The target was ribosomal RNA small subunit methyltransferase E from Bacillaceae, an enzyme that methylates 16S rRNA. The site lay toward its C-terminus, where helices, strands and loops presented a mixture of hydrophobic, polar and charged side chains. The binder was a 125-residue nanobody.

Target sequence: MQRYFISEDLWNLEDKEVLILDEDFHHVVNVMRKKSGSHFICCHPSEQSYLVEVAEINTDEQTVKCRIIEQLDENKELPVHVTLAQGLPKGDKLDLIVQKATELGIREFVPLKMDRSIVKWDDKKSKKKLQRLKKIAKEASEQSHRQSVPTITNLETVQSLLNRETFDKILIASEYEAKGENHATESFSELLAGIEANDRILVMIGPEGGISEAELQDSILKQAVPIRLGPRILRTETAPMYVLSILSFYLEEWR

Starting nanobody: QVQLQESGGGLVQAGGSLRLSCAASGHTLSSYVIGWFRQAPGKEREFVGAINARYGVTSYADSVKDRFTISRDNAKNTVYLEMNNLKPEDTAVYYCAALKRLDDSGYYSDDKAYWGQGTQVTVSS

Predicted complex (target, then binder):
């Protein structure tokens, strides 16, 4: 069944109504050819999903008025809040990363300006790139039947991100070599065992050139945990899929 | 909760050395970043340096960089502040704090820090 993410100002939960506009109007009416009495799903920004029925199509104003039939009892979201922060990669890899990370349940995506990123974004390029990534995230959320669309932030730095003070766990995909009595790179399995419901988890992935020594040390002093992603070298676009797949499997199937 | 006790303070002549200890009980230090702070009379508490006890990564304030060294002994659940080439301006009460996270404004968060009682360091000219 088709699924639409509708902004809060278009809901009237008291009157059991929701309004469909703009691109969603076009998709409902012209692409899917829905009519009065048709059913589909609308997702509220609170992550509540509702079965709705088309009550009225106004082609002059290009609106669809829907009646809320019932609130769906579904649980399609991870039991934690995952932020994926990705060092800017070469080419169009971000499109793939955002699409697949959305399918795997991230709540937030942060493009990172990192020391070893070759790619630079100016203000104009950033706006165009972010607009495209937001569309990719919305379409991936619809197709994977998510209850929400992940947020795509503006370009950030590692320092800006770590200074948010909003994360309960910070994972950084980099090996840390032990010295003397120092602890080596953390076992991913031990970290997984410590995850609690509603934890806010940051996953930080470097660009092709990796995470710099300074970035890694700063992260560790902010209590980031360096994790090893298996015994083989993973490409920068593969690394987030590995981490998110393990989080999804562990939290949704194993436990 | 973690409990911290500083020791090793005292009187020392300028150019001398002193080693402070921060012993922890109740929890292992590996769960924390351990910060050293100091407060001179009539001044605000200032950051000296920190160590992630699990990974051994350290950071220092510019004023003490190259003179102070932070280390730890996991078997004794203790962090050390080794102070060399001491100056009269290093005179202060020194505190250790167990921090779950440093912030961008001062390397500590008051609502998430466990403080020791402090130890006096006096550097005479």
């Amino acid at each position: 069944m088709q699924r639409y993410f509708i902004s809060e100002d278009l809901w009237n939960l008291e009157d059991k109504e929701v309004l469909i506009l703009d691109e969603d109007f076009h998709h409902v009416v012209n692409v899917m050819r829905k009519k009065s009495g048709s059913h589909f799903i609308c997702c509220h920004p609170s992550e509540q999903s509702y079965l709705v029925e088309v009550a009225e199509i106004n082609t002059d104003e290009q609106t669809v008025k829907c009646r809320i039939i019932e609130q769906l009892d579904e649980n399609k979201e991870l039991p934690v809040h995952v932020t994926l922060a990705q060092g800017l990669p070469k080419g169009d890899k971000l499109d793939l990363i955002v699409q697949k990370a959305t399918e795997l349940g991230i709540r937030e995506f942060v493009p990172l300006k990192m020391d070893r990123s070759i790619v630079k974004w100016d203000d104009k390029k950033s706006k165009k790139k972010l607009q495209r990534l937001k569309k990719i995230a919305k379409e991936a959320s619809e197709q994977s039947h998510r209850q929400s669309v992940p947020t795509i932030t503006n370009l950030e730095t590692v320092q800006s991100l770590l200074n948010r003070e909003t994360f309960d766990k910070i994972l950084i995909a980099s090996e840390y070599e032990a010295k003397g009595e120092n602890h080596a790179t953390e076992s991913f399995s031990e970290l997984l065992a410590g995850i609690e419901a509603n934890d806010r988890i940051l996953v930080m992935i470097g660009p092709e050139g990796g995470i710099s020594e300074a970035e890694l040390q700063d992260s560790i002093l902010k209590q980031a945990v360096p994790i090893r992603l298996g015994p083989r070298i993973l490409r920068t676009e593969t690394a987030p899929m590995y981490v998110l797949s393990i989080l999804s499997f562990y939290l949704e199937e194993w436990r | 909760q973690v409990q911290l006790q500083e020791s090793g303070g005292g009187l020392v002549q300028a150019g001398g050395s002193l080693r402070l200890s921060c012993a922890a009980s109740g929890h292992t230090l590996s769960s924390y970043v351990i910060g050293w702070f100091r407060q001179a009379p009539g001044k605000e508490r200032e950051f000296v340096g920190a160590i992630n006890a699990r990974y051994g990564v350290t950071s220092y304030a510019d004023s003490v960089k190259d003179r102070f060294t932070i280390s730890r002994d996991n078997a004794k659940n203790t962090v050390y502040l080794e102070m060399n080439n001491l100056k009269p301006e290093d005179t202060a009460v020194y505190y250790c704090a167990a921090l779950k996270r440093l912030d961008d404004s001062g390397y500590y968060s008051d609502d998430k820090a466990y403080w020791g009682q402090g130890t006096q360091v006096t550097v005479s000219s």

Numbering ran sequentially along each chain, without an antibody scheme; below, positions up to 112 belong to the binder and those from 159 onward to the target. All complexes were modeled, and every outcome was a prediction rather than a measurement.

The starting design approached mainly through CDR2, near target Y176, H183, I220 and L221. It served as the first reference, the best design so far, from which each variant was made and against which it was judged.

## Variant 1: Y32L+R54Y

Y32L+R54Y was computed to be strongly unfavorable, and no reliable pose emerged. Y32 in CDR1 had only grazed target Q223, whereas R54 in CDR2 had hydrogen-bonded to H183 and formed a salt bridge with E186. Tyrosine cannot supply that positive charge, a plausible but unisolated cause.

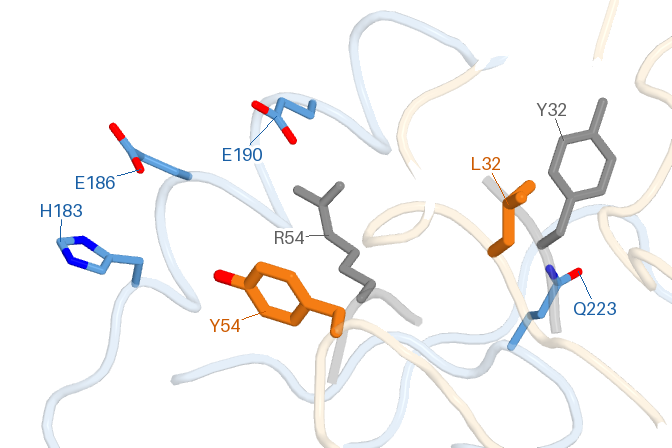
R54Y and Y32L near target H183, E186, E190 and Q223, with old side chains gray, new ones orange and target residues blue. These views use one predicted model apiece and draw its polar contacts as dashes; the text goes by what most predictions agree on, which may be fewer bonds.

## Variant 2: Y55A+T58M

By the score, Y55A+T58M was far inferior. In CDR2, Y55 had packed against target Y176, H183, I220 and P226 and hydrogen-bonded to E186, while T58 had merely brushed L221. The variant could not be placed confidently, probably because alanine left the ring's space empty.

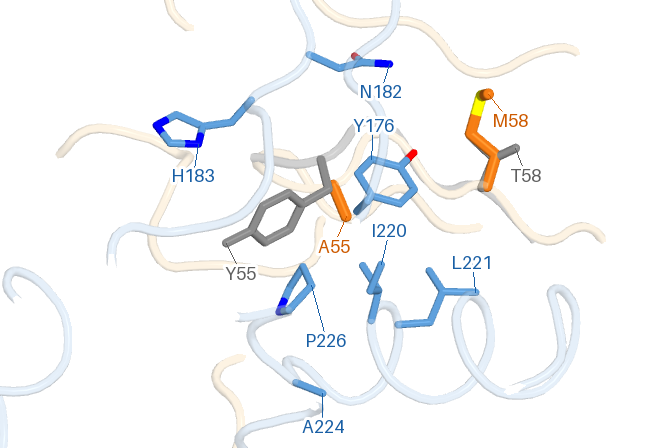
Y55A and T58M laid onto the reference pose, near target Y176, H183, I220, L221 and P226.

## Variant 3: V57M+D103N

V57M+D103N was computed to be highly unfavorable, with an uncertain pose. V57 in CDR2 had nestled among target Y176, Q217, I220 and L221, and D103 in CDR3 had scarcely reached N163 and K222. Methionine may have been too long for a space suited to compact valine.

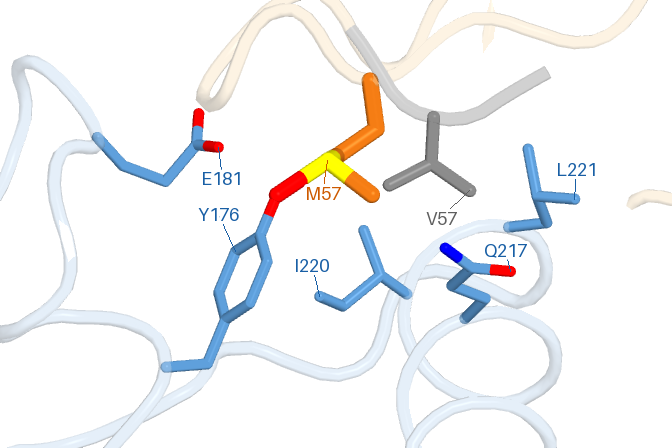
V57M beside target Y176, Q217, I220 and L221.

## Variant 4: R54Q+T58V

R54Q+T58V was inferior by the score and lacked a dependable pose. Glutamine can hydrogen-bond but cannot replace the salt bridge to target E186. Since T58 had been peripheral, this again suggested that charge mattered at position 54.

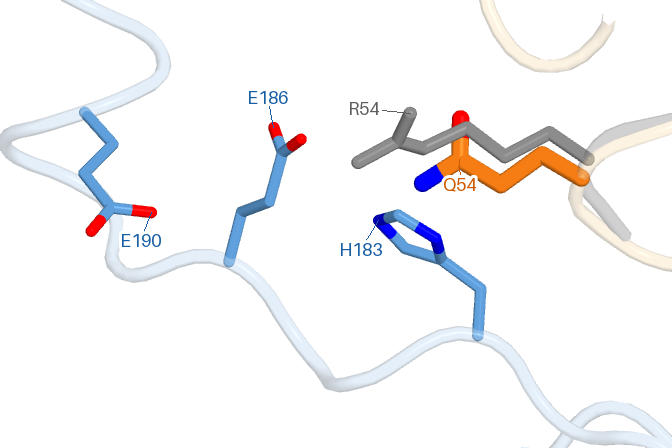
R54Q near target H183, E186 and E190.

## Variant 5: G56Y+R101W

G56Y+R101W was computed to be about neutral. In CDR3, W101 lay against target E165 and K222, which arginine had only skimmed; in CDR2, Y56 found no lasting partner. R54 exchanged E186 for E190 and lost its packing and backbone bond with H183, while Y55 gained a hydrogen bond to S187. Gains and losses apparently balanced, and the reference stood.

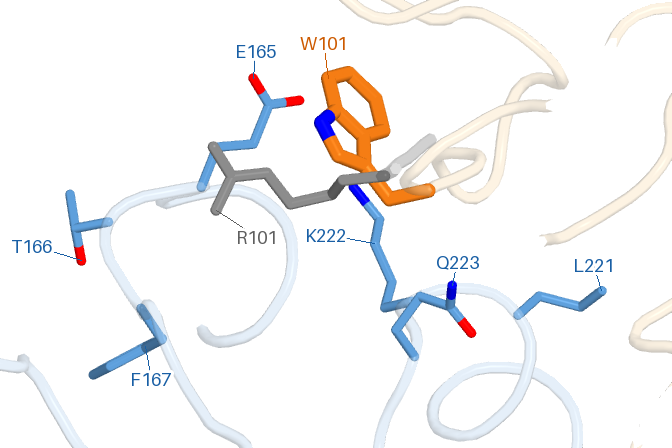
R101W near target E165, T166, F167 and K222.

## Variant 6: L102P+D103G

L102P+D103G was far superior by the score and became the reference. Both CDR3 residues had been marginal contacts. Now P102 packed against target D168, I170 and Q223, and G103 formed a backbone-to-backbone hydrogen bond with K222. Proline restricts a loop and glycine permits unusual turns, so together they may have shaped CDR3 to the surface.

Elsewhere, V33 gained a backbone hydrogen bond to target Q223, R101 a salt bridge with D168, and D104 packing with K222. Y55 gave up its packing with H183 and its bonds to Y176 and E186.

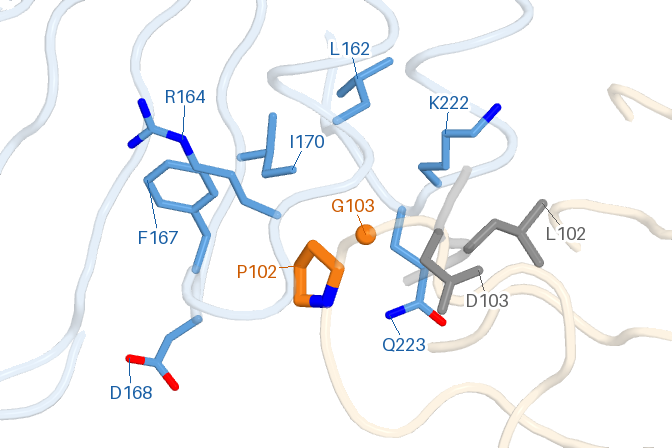
L102P and D103G near target D168, I170, K222 and Q223, with the old binder laid onto the new pose.

## Variant 7: L99N+D104Y

The score was essentially unchanged by L99N+D104Y, which was not kept. In CDR3, N99 hydrogen-bonded to target Q223, replacing leucine's packing and backbone bond. Y104 hardly reached E165, whereas D104 had contacted L162, N163 and K222. A backbone bond to Q223 passed from V33 to S31. The contacts did not explain why the losses cost so little.

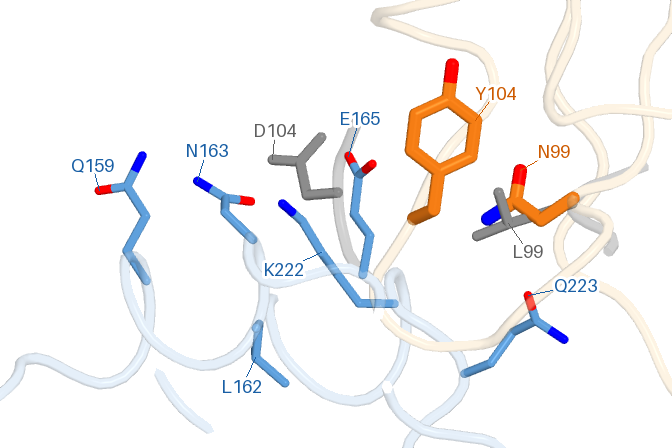
D104Y and L99N near target L162, N163, E165, K222 and Q223.

## Variant 8: S105D+K112Y

S105D+K112Y was computed to be favorable, and both changes were carried into the new reference. In CDR3, S105 had rested against target E165; D105 instead hydrogen-bonded to Q159 and formed a salt bridge with K222. Y112 made no persistent contact, forfeiting lysine's salt bridge with E165. The new charge pair was a likely contributor, though it was not tested alone.

R54 switched from target E186 to E190, Y55 bonded to S187, and L99 packed against K222. The R101 salt bridge with D168 and the D104 packing with K222 disappeared.

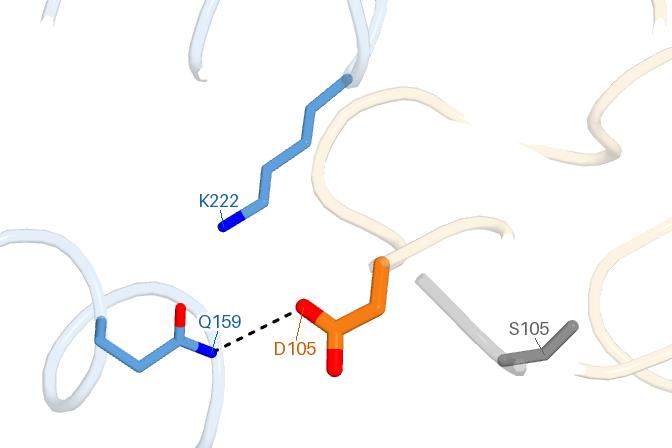
S105D beside target Q159 and K222, with the old binder laid onto the new pose.

## Variant 9: A50E+D105L

A50E+D105L proved far inferior by the score. L105 lost the bonds to target Q159 and K222, retaining only glancing contact with N163 and K222. In CDR2, E50 pressed against L221, which alanine had just brushed. Both the broken salt bridge and a carboxylate beside a hydrophobic side chain could have been costly.

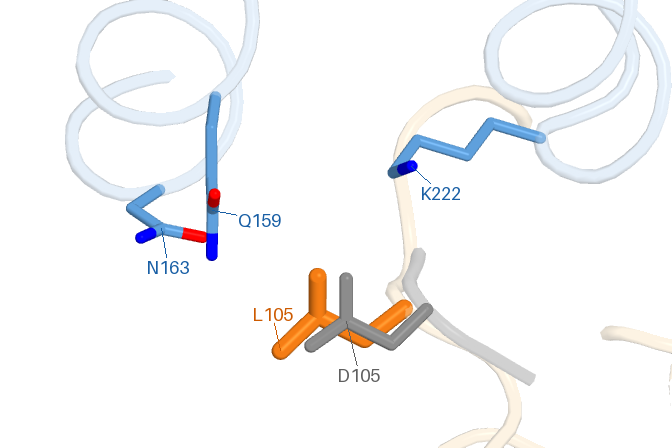
D105L near target Q159, N163 and K222.

## Variant 10: L99I+P102F

L99I+P102F was computed to be very unfavorable, leaving the pose unresolved. L99 had packed against target K222 and Q223, and P102 against I170 and Q223. Phenylalanine adds bulk and removes proline's backbone constraint, which may have disturbed CDR3, although branched isoleucine could also have fitted poorly.

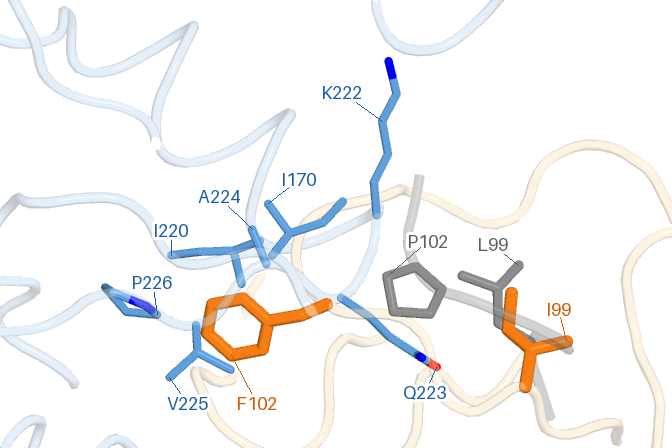
P102F and L99I laid onto the reference pose, near target I170, K222 and Q223.

## Variant 11: N52Y+A53S

The score placed N52Y+A53S far below the reference, with no trustworthy pose. In CDR2, N52 had packed against target I220 and hydrogen-bonded to its backbone, while A53 had no stable contact. Tyrosine probably could not reproduce the short amide's geometry.

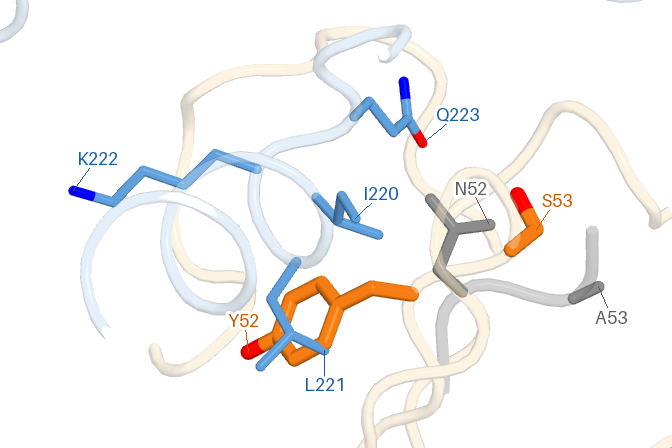
N52Y and A53S laid onto the reference pose, near target I220, L221, K222 and Q223.

## Variant 12: N52S+P102F

N52S+P102F was also computed to be strongly unfavorable, and its placement was uncertain. Serine may have been too short to reach the backbone of target I220. However, P102F had already appeared in a much poorer variant, so the effect of serine remained unknown.

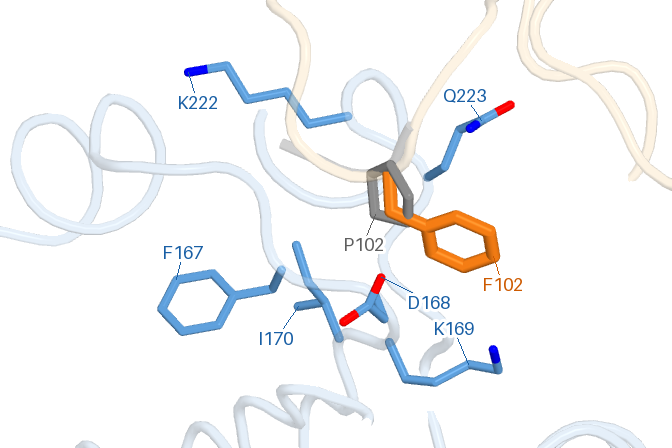
P102F near target D168, I170, K222 and Q223.

## Variant 13: N52H+G103Y

N52H+G103Y was greatly inferior by the score and gave no convincing pose. Histidine may have misaligned the bond to target I220, and tyrosine may have prevented the turn that let G103 bond to the K222 backbone.

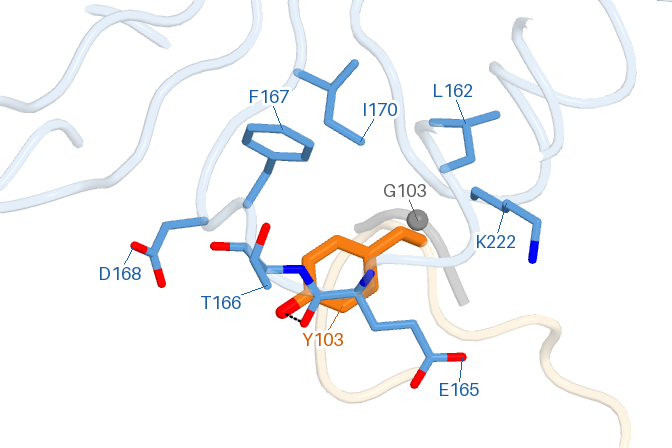
G103Y near target L162, F167, I170 and K222.

## Variant 14: N52F+D105Y

For N52F+D105Y, the computed outcome was highly unfavorable and the pose doubtful. Phenylalanine has no side-chain donor for the backbone of target I220, and tyrosine no negative charge for K222. Either loss could have been responsible.

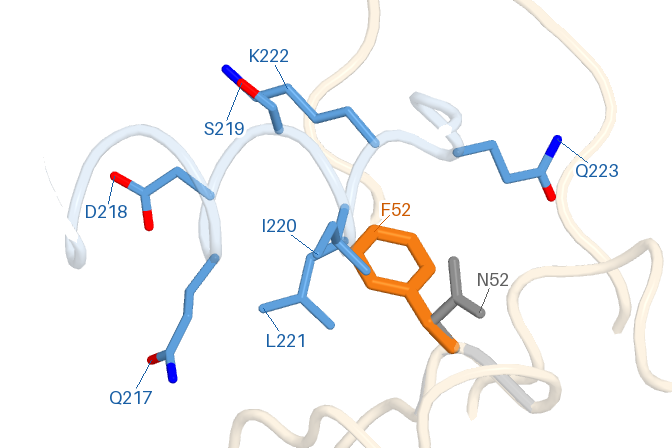
N52F laid onto the reference pose, near target Q217, I220 and L221.

## Variant 15: S31L+Y55V

S31L+Y55V was much inferior by the score, without a settled pose. S31 in CDR1 had only skirted target Q223, whereas Y55 had packed against Y176, I220 and P226 and bonded to S187. Valine, though hydrophobic, presumably lacked the necessary reach and hydroxyl.

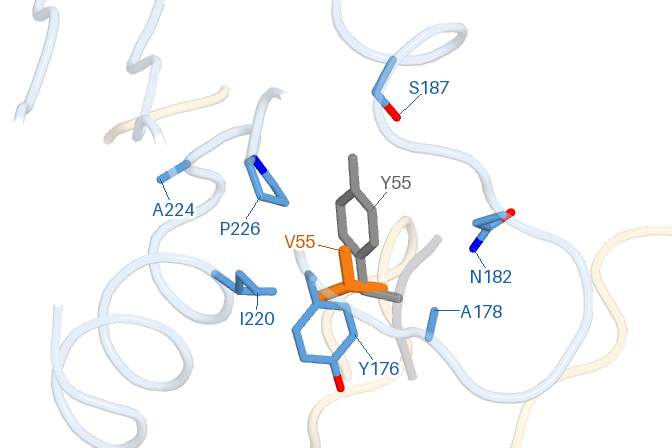
Y55V laid onto the reference pose, near target Y176, S187, I220 and P226.

## Variant 16: V33L+Y55E

V33L+Y55E was computed to be very unfavorable and could not be positioned reliably. V33 in CDR1 had packed against target L221 and Q223, where leucine may have been too large. Glutamate at 55, like alanine and valine, offered no ring for the largely hydrophobic patch.

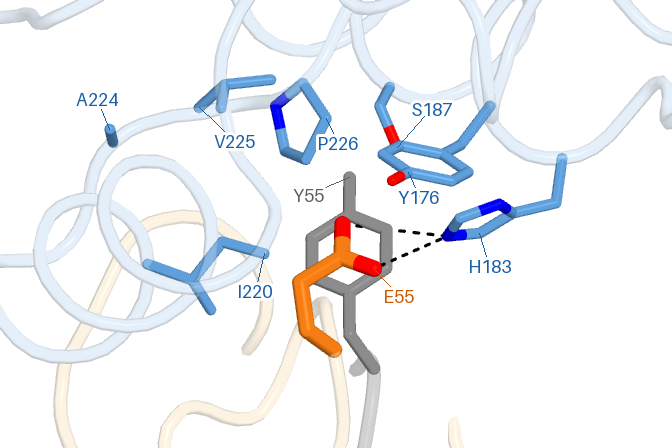
Y55E near target Y176, S187, I220 and P226.

## What the predictions favored

The best design was variant 8, carrying L102P+D103G+S105D+K112Y. It was far superior to the start by the score, and its interface was modeled with confidence.

Final nanobody: QVQLQESGGGLVQAGGSLRLSCAASGHTLSSYVIGWFRQAPGKEREFVGAINARYGVTSYADSVKDRFTISRDNAKNTVYLEMNNLKPEDTAVYYCAALKRPGDDGYYSDDYAYWGQGTQVTVSS

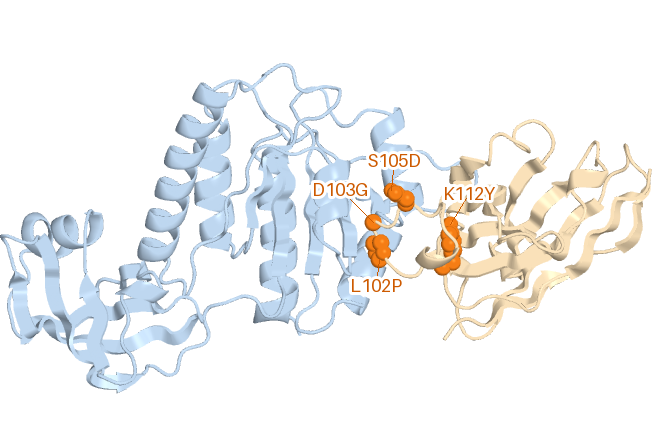
The final complex, with the target pale blue, the binder pale orange and the side chains that differ from the start as orange spheres.

The predictions favored a binder that gripped target I220 through Q223 with all three CDRs. In CDR1 and CDR2, this meant compact valines at 33 and 57 against L221, asparagine at 52 for the I220 backbone, arginine at 54 for a nearby glutamate, and tyrosine at 55 against Y176, I220 and P226. In CDR3, it meant proline at 102 against I170, glycine at 103 beside the K222 backbone, and aspartate at 105 for Q159 and K222.

Positions 56, 99, 101 and 104 tolerated some substitution. Because changes came in pairs, individual preferences remained inferences, but the predictions argued against removing the ring at 55, neutralizing 54 or 105, replacing N52, adding bulk at 33, 57, 102 or 103, and placing a charge against target L221.